Antibody Fv variants against a clostridial DUF3221 domain-containing protein

A methionine sits in a short loop on the target, next to a glutamate and flanked by strands rich in small polar side chains. The target is a DUF3221 domain-containing protein from Clostridia, possibly a single domain of it, and the binder is an antibody Fv. All structures and binding changes here are computed, and none is measured in the lab.

Target sequence: MGKSSCIVNEAGDGMLNISDMEGNSFTFQTDAAGLQVNDKIFVYYTGNLEDGTAQVLRVEKYVSEV

Starting design: VH: EVKLVESGGGLVQPGGSLRLACATSGFTFGDALTSWVRQPPGKALEWLGFIQKKGKTITTEYSASVKGRFTISRDNSQSSLYLQMNTLRAEDSATYYCARTKGPRFYFFHYWGQGTLVTVSA VL: DIVMTQSPSSLAVSAGEKVTMNCKSSQSLFKELLEMNGLAWYQQKPGQSPKLLIYWASLRASGVPDRFTGSGSGTDFALTISSVQAEDLAVYYCKQHYDLFTFGGGTKLEIK

Co-folded model of the target and the binder:
Amino acid sequence: MGKSSCIVNEAGDGMLNISDMEGNSFTFQTDAAGLQVNDKIFVYYTGNLEDGTAQVLRVEKYVSEV
Amino acid sequence: EVKLVESGGGLVQPGGSLRLACATSGFTFGDALTSWVRQPPGKALEWLGFIQKKGKTITTEYSASVKGRFTISRDNSQSSLYLQMNTLRAEDSATYYCARTKGPRFYFFHYWGQGTLVTVSA
Amino acid sequence: DIVMTQSPSSLAVSAGEKVTMNCKSSQSLFKELLEMNGLAWYQQKPGQSPKLLIYWASLRASGVPDRFTGSGSGTDFALTISSVQAEDLAVYYCKQHYDLFTFGGGTKLEIK
Repeated sequence: MGKSSCIVNEAGDGMLNISDMEGNSFTFQTDAAGLQVNDKIFVYYTGNLEDGTAQVLRVEKYVSEV
Repeated sequence: EVKLVESGGGLVQPGGSLRLACATSGFTFGDALTSWVRQPPGKALEWLGFIQKKGKTITTEYSASVKGRFTISRDNSQSSLYLQMNTLRAEDSATYYCARTKGPRFYFFHYWGQGTLVTVSA
Repeated sequence: DIVMTQSPSSLAVSAGEKVTMNCKSSQSLFKELLEMNGLAWYQQKPGQSPKLLIYWASLRASGVPDRFTGSGSGTDFALTISSVQAEDLAVYYCKQHYDLFTFGGGTKLEIK
């Protein structure tokens, strides 16, 4: 199981596009309800991001604690 | 495999023009940012400008040192970026690199070409 | 415009020694919403193109050895090589991406 800090690039209608903190961009077919562009999230996934086998388990929205 | 190859460098007289190309391959054409960066022989790297496509909008920005003289453009059909350099001066002599991010955010230049040499000399 | 100042401009050390080089910015590079500093380090070996070494001031890019450590916050940043190897002969550049991009002047590392 993987966990990645990400920023939302695009979200809606069962699609989520994100950037990780290194700048890689990924698109997932997953529920993105309540997410907006620029939201800071954790993405929990199975599989491997590099070979495109990753599947999203869940998404956790977080905000800066300052 | 992401690959960037610069071309079009050469010898040019002061006041002249030159067009450089950056051929790109091995990535999905997307919203990644591509920059031109130059390095005079034996001197530091200098960022010149970038081009980035976000959706249908194409954005360019330039350093103050080249704004008004240099123009960056792209051709999606040929996976190429260009640097048009006008009104060249001796201080524009350098190796010119193109450099690219992995995606649309967080502008770390993960990918670099080998560079192409421009010499501006009378 | 953000000015990036690197020091020293050059240094020479023996293999196995620890080195630290510095990078100062004319204004804070701290991105408050991300809680990260918009600062990267690049390595350029003789005759080669630059290579990303450190991003977000302290994170190693893929394939970068553990002997490279980025540190600092705000306006003061450092790159440390804990045990210099012969292949570390290079010029090291810091770069900000807080507002457009600016490279520092570089620190040339030579191995005696």

Heavy and light chain residues carry the prefixes H: and L:, and target residues carry none. Numbering runs sequentially along each chain and follows no antibody scheme. Each variant is built on the baseline, the best design up to that point.

In the starting design, CDR-H3 supplies much of the interface. H:R105 packs against I7 and S19 and hydrogen bonds to N9, N38 and the V8 backbone. H:G103 forms a backbone hydrogen bond with G23, and H:K102 a salt bridge with E22. In the light chain, L:W56 lies against M21, L:Y55 against E22, and the L:L33 backbone hydrogen bonds to K40.

Relative to the starting design, H:K54I + L:L34F makes the Fv a far better predicted binder. In CDR-H2, H:K54 has no steady contact, whereas the isoleucine packs against N9. In CDR-L1, L:L34 only grazes I7 and K40, whereas the phenylalanine rests on M21, a natural partner for an aromatic ring. Nearby, L:L33 gains packing on K40 and Y62, while H:K102 and H:F106 lose some contacts. Added nonpolar packing probably explains the gain, though the two changes cannot be separated. This variant becomes the baseline.

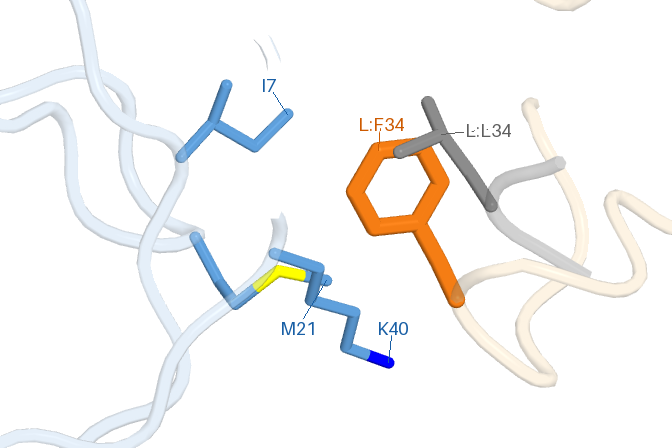
L:L34F is shown near I7, M21 and K40, with the old side chain gray, the new one orange and target residues blue. Here and below, any dashes link polar atoms that lie close in one sampled model; the text goes by what most predictions agree on, which may be fewer bonds.

As a result of H:K102F + H:R105Y + H:H110V, predicted affinity decreases sharply. No reliable bound arrangement emerges, so only the old contacts can be read. These CDR-H3 changes remove the H:K102 salt bridge to E22, the hydrogen bonds of H:R105 and a marginal H:H110 contact with E22. Neither aromatic replacement can pair with a carboxylate or donate several hydrogen bonds as arginine does, which plausibly accounts for the loss.

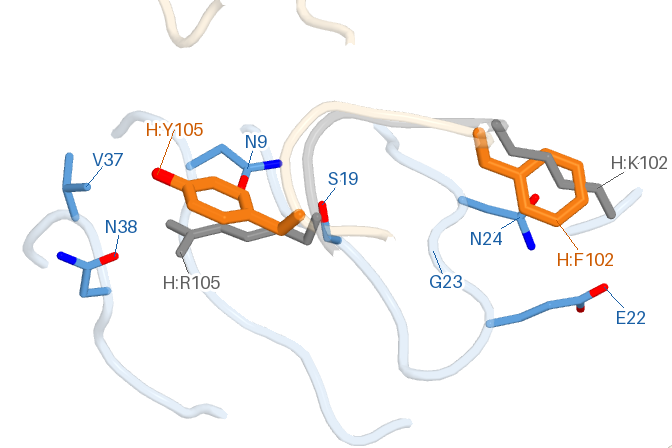
H:R105Y and H:K102F are overlaid on the earlier pose, near N9, E22 and N38.

In the predictions, H:D31E + H:I54L + L:W56F is a large loss for binding. The complex is too uncertain to assign new contacts. H:D31 makes no steady contact in the baseline, and leucine reshapes the side chain that packs on N9. In CDR-L2, L:W56 both packs on M21 and hydrogen bonds to its backbone. Phenylalanine lacks the indole NH, making it a reasonable but unproven suspect.

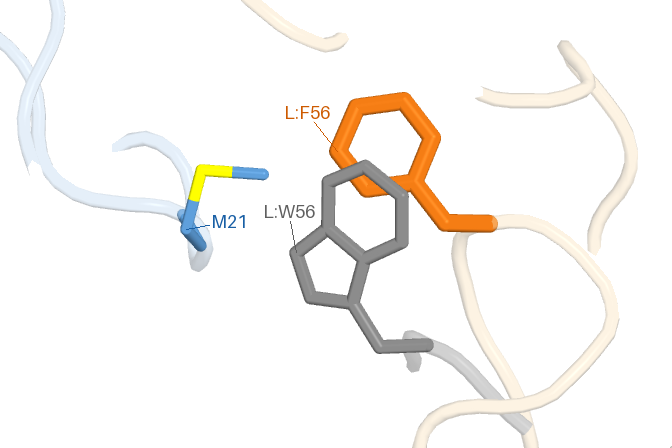
L:W56F is shown beside M21.

Under H:F108P + L:F34L + L:D99S, predicted affinity goes down steeply. The Fv finds no dependable placement. The changes remove one ring from E22 (H:F108) and another from M21 (L:F34), and proline may also distort CDR-H3. L:D99, in CDR-L3, has no steady contact to lose.

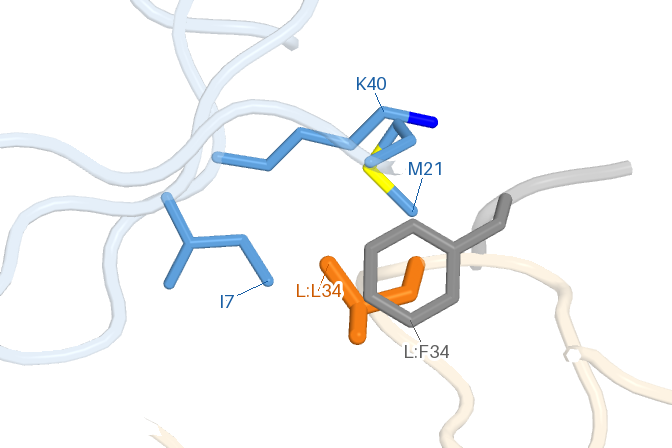
L:F34L is shown with I7, M21 and K40.

Relative to the baseline, H:K53E + H:I54S + L:F34L makes the Fv a much poorer predicted binder. Its position on the target is unresolved. Serine shortens the side chain that packs on N9, and leucine again takes the ring off M21, so both new side-chain contacts from the first variant are probably weakened. The charge reversal at H:K53 falls outside the steady contacts.

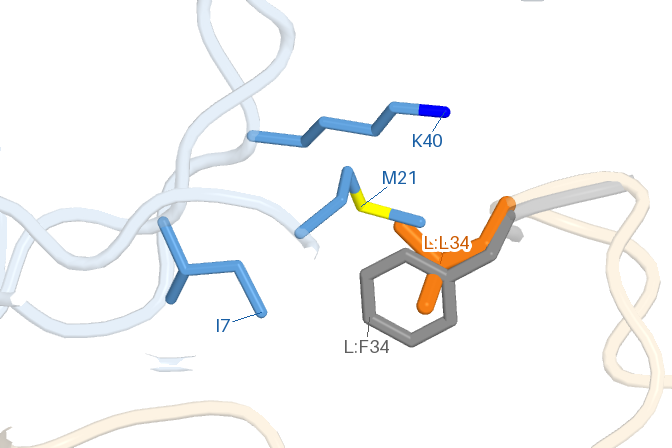
L:F34L is overlaid on the earlier pose, near I7, M21 and K40.

As a result of H:G103D + L:Y55R, expected affinity decreases greatly. No trustworthy complex is obtained. H:G103 bonds backbone to backbone with G23, a close approach that may leave little room for a side chain, and aspartate also brings negative charge near D20 and E22. Arginine replaces a framework tyrosine that packs on E22 and should suit that charge, so suspicion falls more on the aspartate.

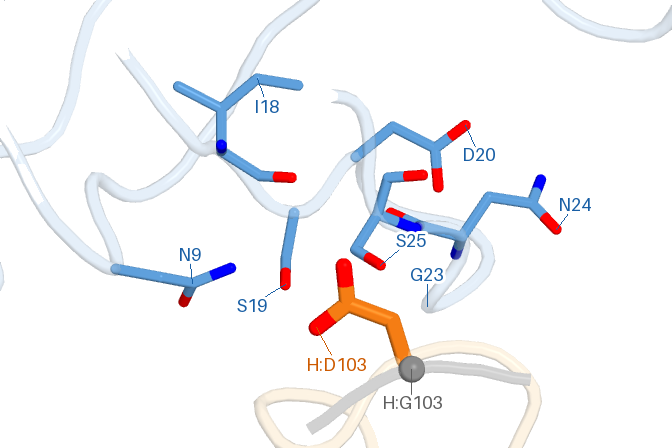
H:G103D is overlaid on the earlier pose, near D20, G23 and N24.

As modelled, H:G55A + L:F30Y + L:M36G is a loss for binding. H:G55 brushes N9 and E10, and alanine brushes only N9. Position L:30 makes no steady contact with either ring. Glycine removes the light touch of L:M36 on M21 and may loosen CDR-L1, while H:H110 gains packing on E22. These small shifts do not clearly explain the result.

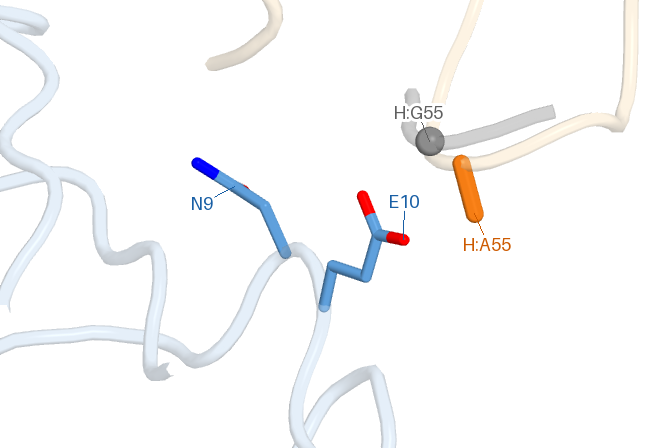
H:G55A is shown near N9 and E10.

Under H:R105P + L:Y55F, computed affinity goes down sharply. The binding mode becomes uncertain. Proline cannot reproduce the hydrogen bonds from H:R105 to V8, N9 and N38, and it constrains the loop backbone. Phenylalanine keeps the ring that lies against E22 but drops the hydroxyl. The arginine is the likelier cause, in line with the earlier loss involving H:R105Y.

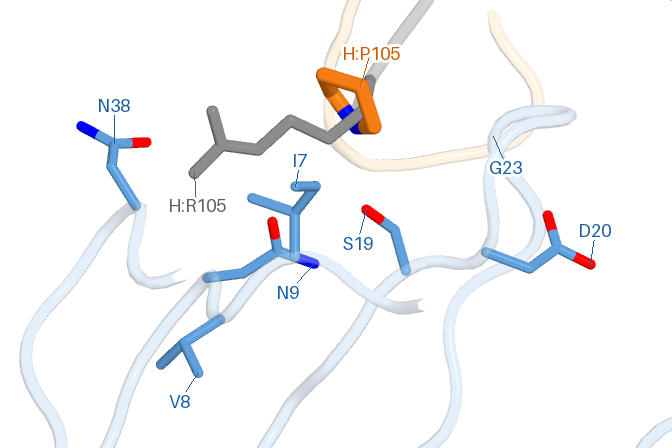
H:R105P is shown with I7, V8, N9, S19 and N38.

Relative to the baseline, H:G55W + L:S62G makes the Fv a roughly equivalent predicted binder. Tryptophan turns a glancing contact into packing on E10 and M15, and glycine gives up the faint contact of L:S62 with E22. Position H:55 can thus accommodate a large ring, but the added surface brings no net benefit in this pairing. The baseline is unchanged.

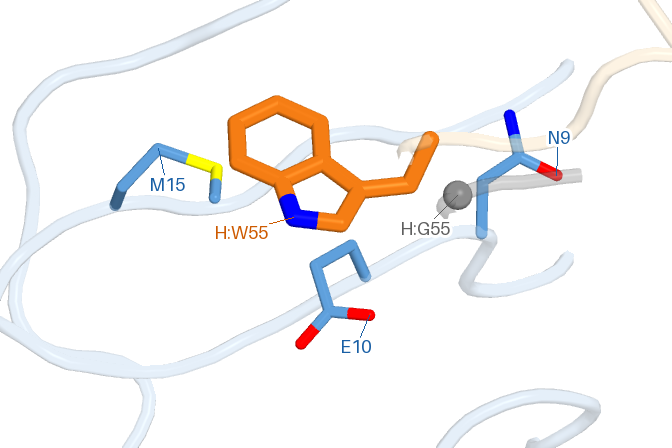
H:G55W is shown with N9, E10 and M15.

As a result of H:G55Y + H:P104G + L:F34T, predicted affinity decreases markedly. New contacts cannot be placed reliably. Since tryptophan fits at H:55, bulk there is an unlikely explanation. H:P104 only skims N9, S19 and S25, but it may stiffen CDR-H3 between H:G103 and H:R105. Threonine also offers M21 much less surface than L:F34 does.

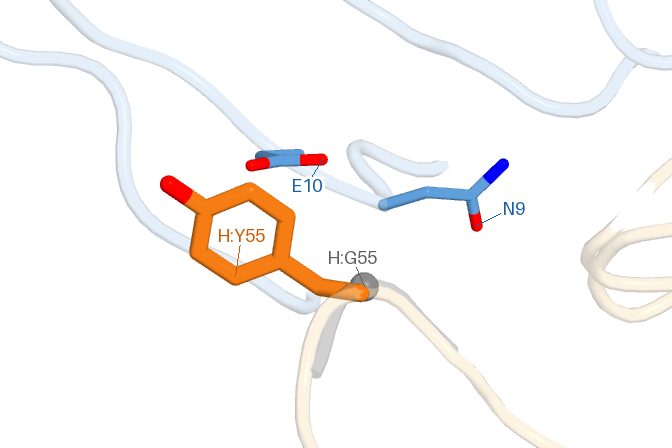
H:G55Y is overlaid on the earlier pose, near N9 and E10.

By computation, L:L33F + L:G38A + L:L59N is a gain for binding. L:L33 packs on K40 and Y62, with a backbone hydrogen bond to K40. The phenylalanine no longer shows that bond but spreads across S5, C6, K40, I41, F42 and Y62, and L:M36 now packs on M21. The other two positions make no steady contact before or after. A flat ring on this partly aromatic patch is the likeliest source of the gain, although indirect effects remain possible. All three changes enter the baseline.

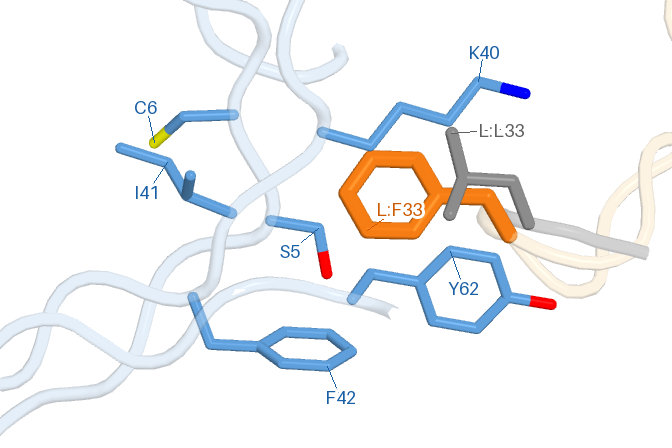
L:L33F is shown with S5, C6, K40, I41, F42 and Y62, with the old binder overlaid on the new pose.

Under H:G55N + L:K31N + L:Y55R, predicted affinity goes up. L:Y55 packs on and hydrogen bonds to E22, and arginine replaces this with a salt bridge, matching the glutamate's charge. H:N55 gains packing on V37, position L:31 stays out of steady contact, and L:F33 loses its packing on I41. The success of L:Y55R here suggests that H:G103D drives the earlier loss, although the background differs. This variant becomes the baseline.

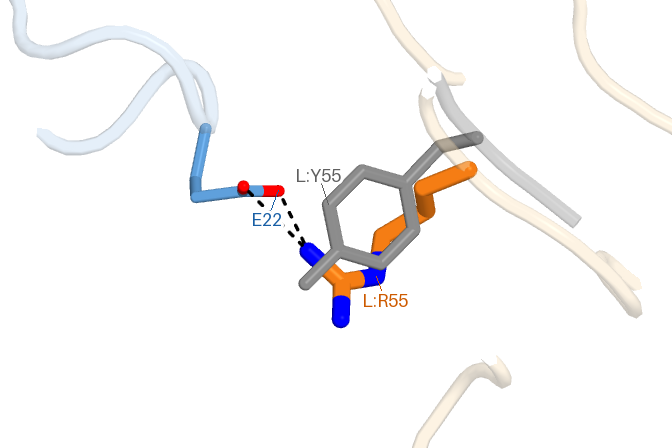
L:Y55R is shown beside E22.

Relative to the baseline, H:K102S + L:F33M + L:R55H makes the Fv a far poorer predicted binder. No well-defined complex remains. H:K102 only grazes G23 and N24 in this baseline, so the light chain changes look more consequential. Methionine replaces the broad ring over F42 and Y62 with a flexible chain, and histidine, shorter and mostly neutral, is unlikely to keep the salt bridge to E22.

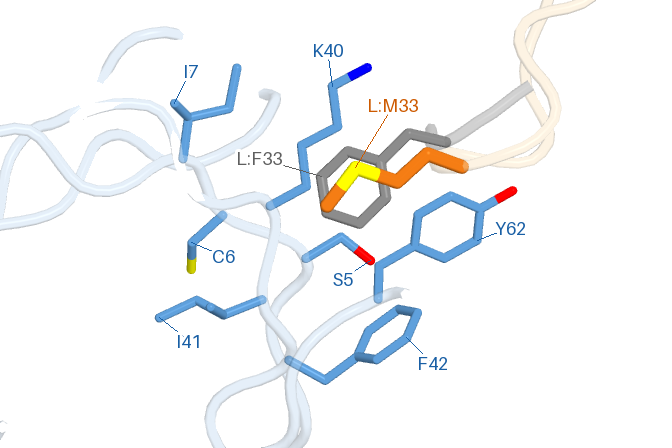
L:F33M is shown with S5, C6, K40, F42 and Y62.

As a result of H:G103K + L:F34L, modelled affinity decreases substantially. Lysine packs on G23 and N24 and hydrogen bonds to N24, but the backbone bond to G23 disappears. L:F34 by now covers S5, I7, D20 and M21, whereas leucine reaches only M21. L:W56 loses its hydrogen bond to M21, and H:N55 and H:Y107 lose packing on V37 and G23. New contacts from H:F106 and L:F33 evidently do not compensate for what looks like a shifted fit.

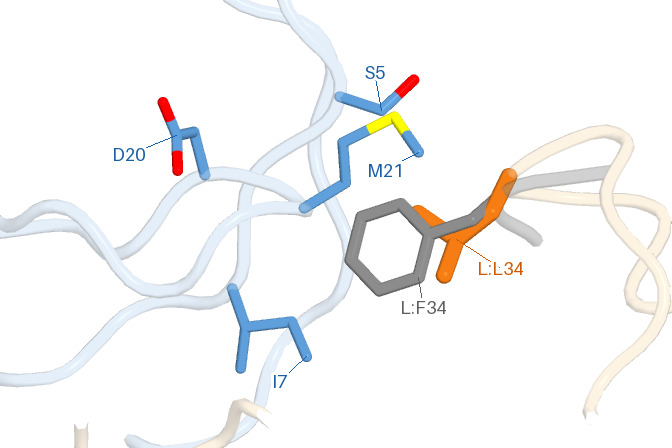
L:F34L is shown with S5, I7, D20 and M21.

On the predictions, L:F34K + L:R55H is a loss for binding. Lysine packs on M21 and E22, hydrogen bonds to the D20 backbone and forms a salt bridge with E22, but it leaves S5 and I7. Histidine retains only a faint contact with E22. CDR-H3 gains some packing yet loses the bond between H:G103 and G23. Moving the salt bridge to L:34 apparently does not make up for losing the ring and the arginine together.

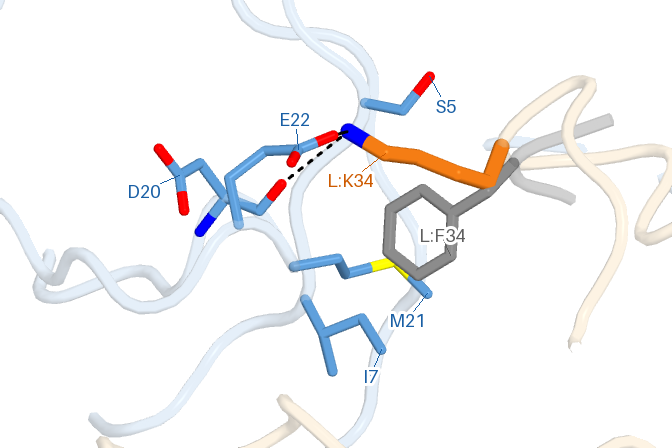
L:F34K is shown with S5, I7, D20, M21 and E22.

Under H:F29Y + H:T57I + H:I58E, expected affinity holds about steady. In CDR-H1, tyrosine packs on S25, where phenylalanine has no steady contact. The two CDR-H2 positions remain uninvolved, although neighboring H:K56 gains a salt bridge with E10. These additions may be too peripheral to matter, and they are not carried forward.

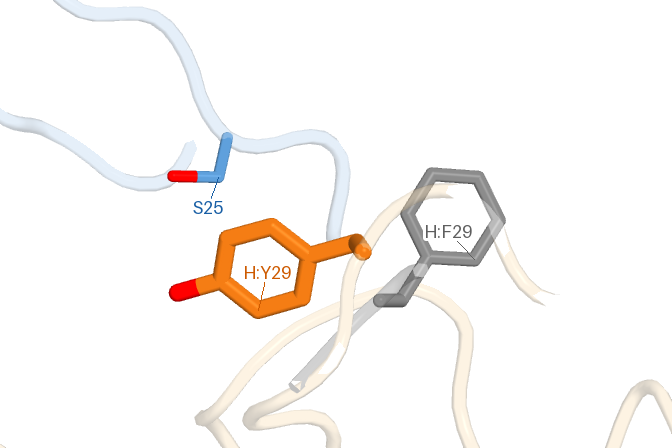
H:F29Y is shown beside S25.

The best design overall carries H:K54I + H:G55N + L:K31N + L:L33F + L:L34F + L:G38A + L:Y55R + L:L59N. It is predicted to bind far better than the starting design, and its interface is modelled with confidence.

Final design: VH: EVKLVESGGGLVQPGGSLRLACATSGFTFGDALTSWVRQPPGKALEWLGFIQKINKTITTEYSASVKGRFTISRDNSQSSLYLQMNTLRAEDSATYYCARTKGPRFYFFHYWGQGTLVTVSA VL: DIVMTQSPSSLAVSAGEKVTMNCKSSQSLFNEFFEMNALAWYQQKPGQSPKLLIRWASNRASGVPDRFTGSGSGTDFALTISSVQAEDLAVYYCKQHYDLFTFGGGTKLEIK

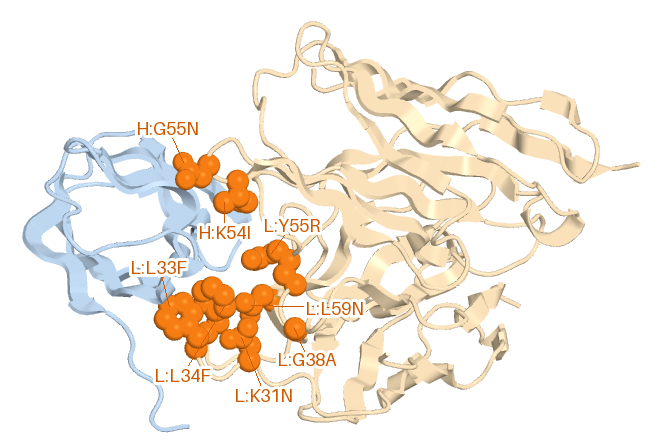
The whole final complex is shown with the target pale blue, the binder pale orange and side chains that differ from the start as orange spheres.

Because every variant combines changes, the preferences at single positions are inferences. The predictions favor aromatic cover from the light chain: phenylalanine at L:33 over K40, F42 and Y62, phenylalanine at L:34 over I7 and M21, and tryptophan at L:56, which packs on M21 and bonds to its backbone. L:M36 and H:Y107 add further packing around the methionine. On the polar side, they favor arginine at L:55 to pair with E22, arginine at H:105 to bond with V8, N9 and N38, and glycine at H:103 for the close backbone approach to G23. H:I54 and H:N55 contribute packing on N9 and V37.

The predictions disfavor nonaromatic side chains at L:33 and L:34, phenylalanine at L:56, histidine at L:55, charged side chains at H:103 and replacement of H:R105. Extra contacts toward E10, M15 and S25 bring no clear predicted benefit, so the computed results favor preserving the fit around the M21 and E22 loop and its neighboring strands over widening the interface in those directions.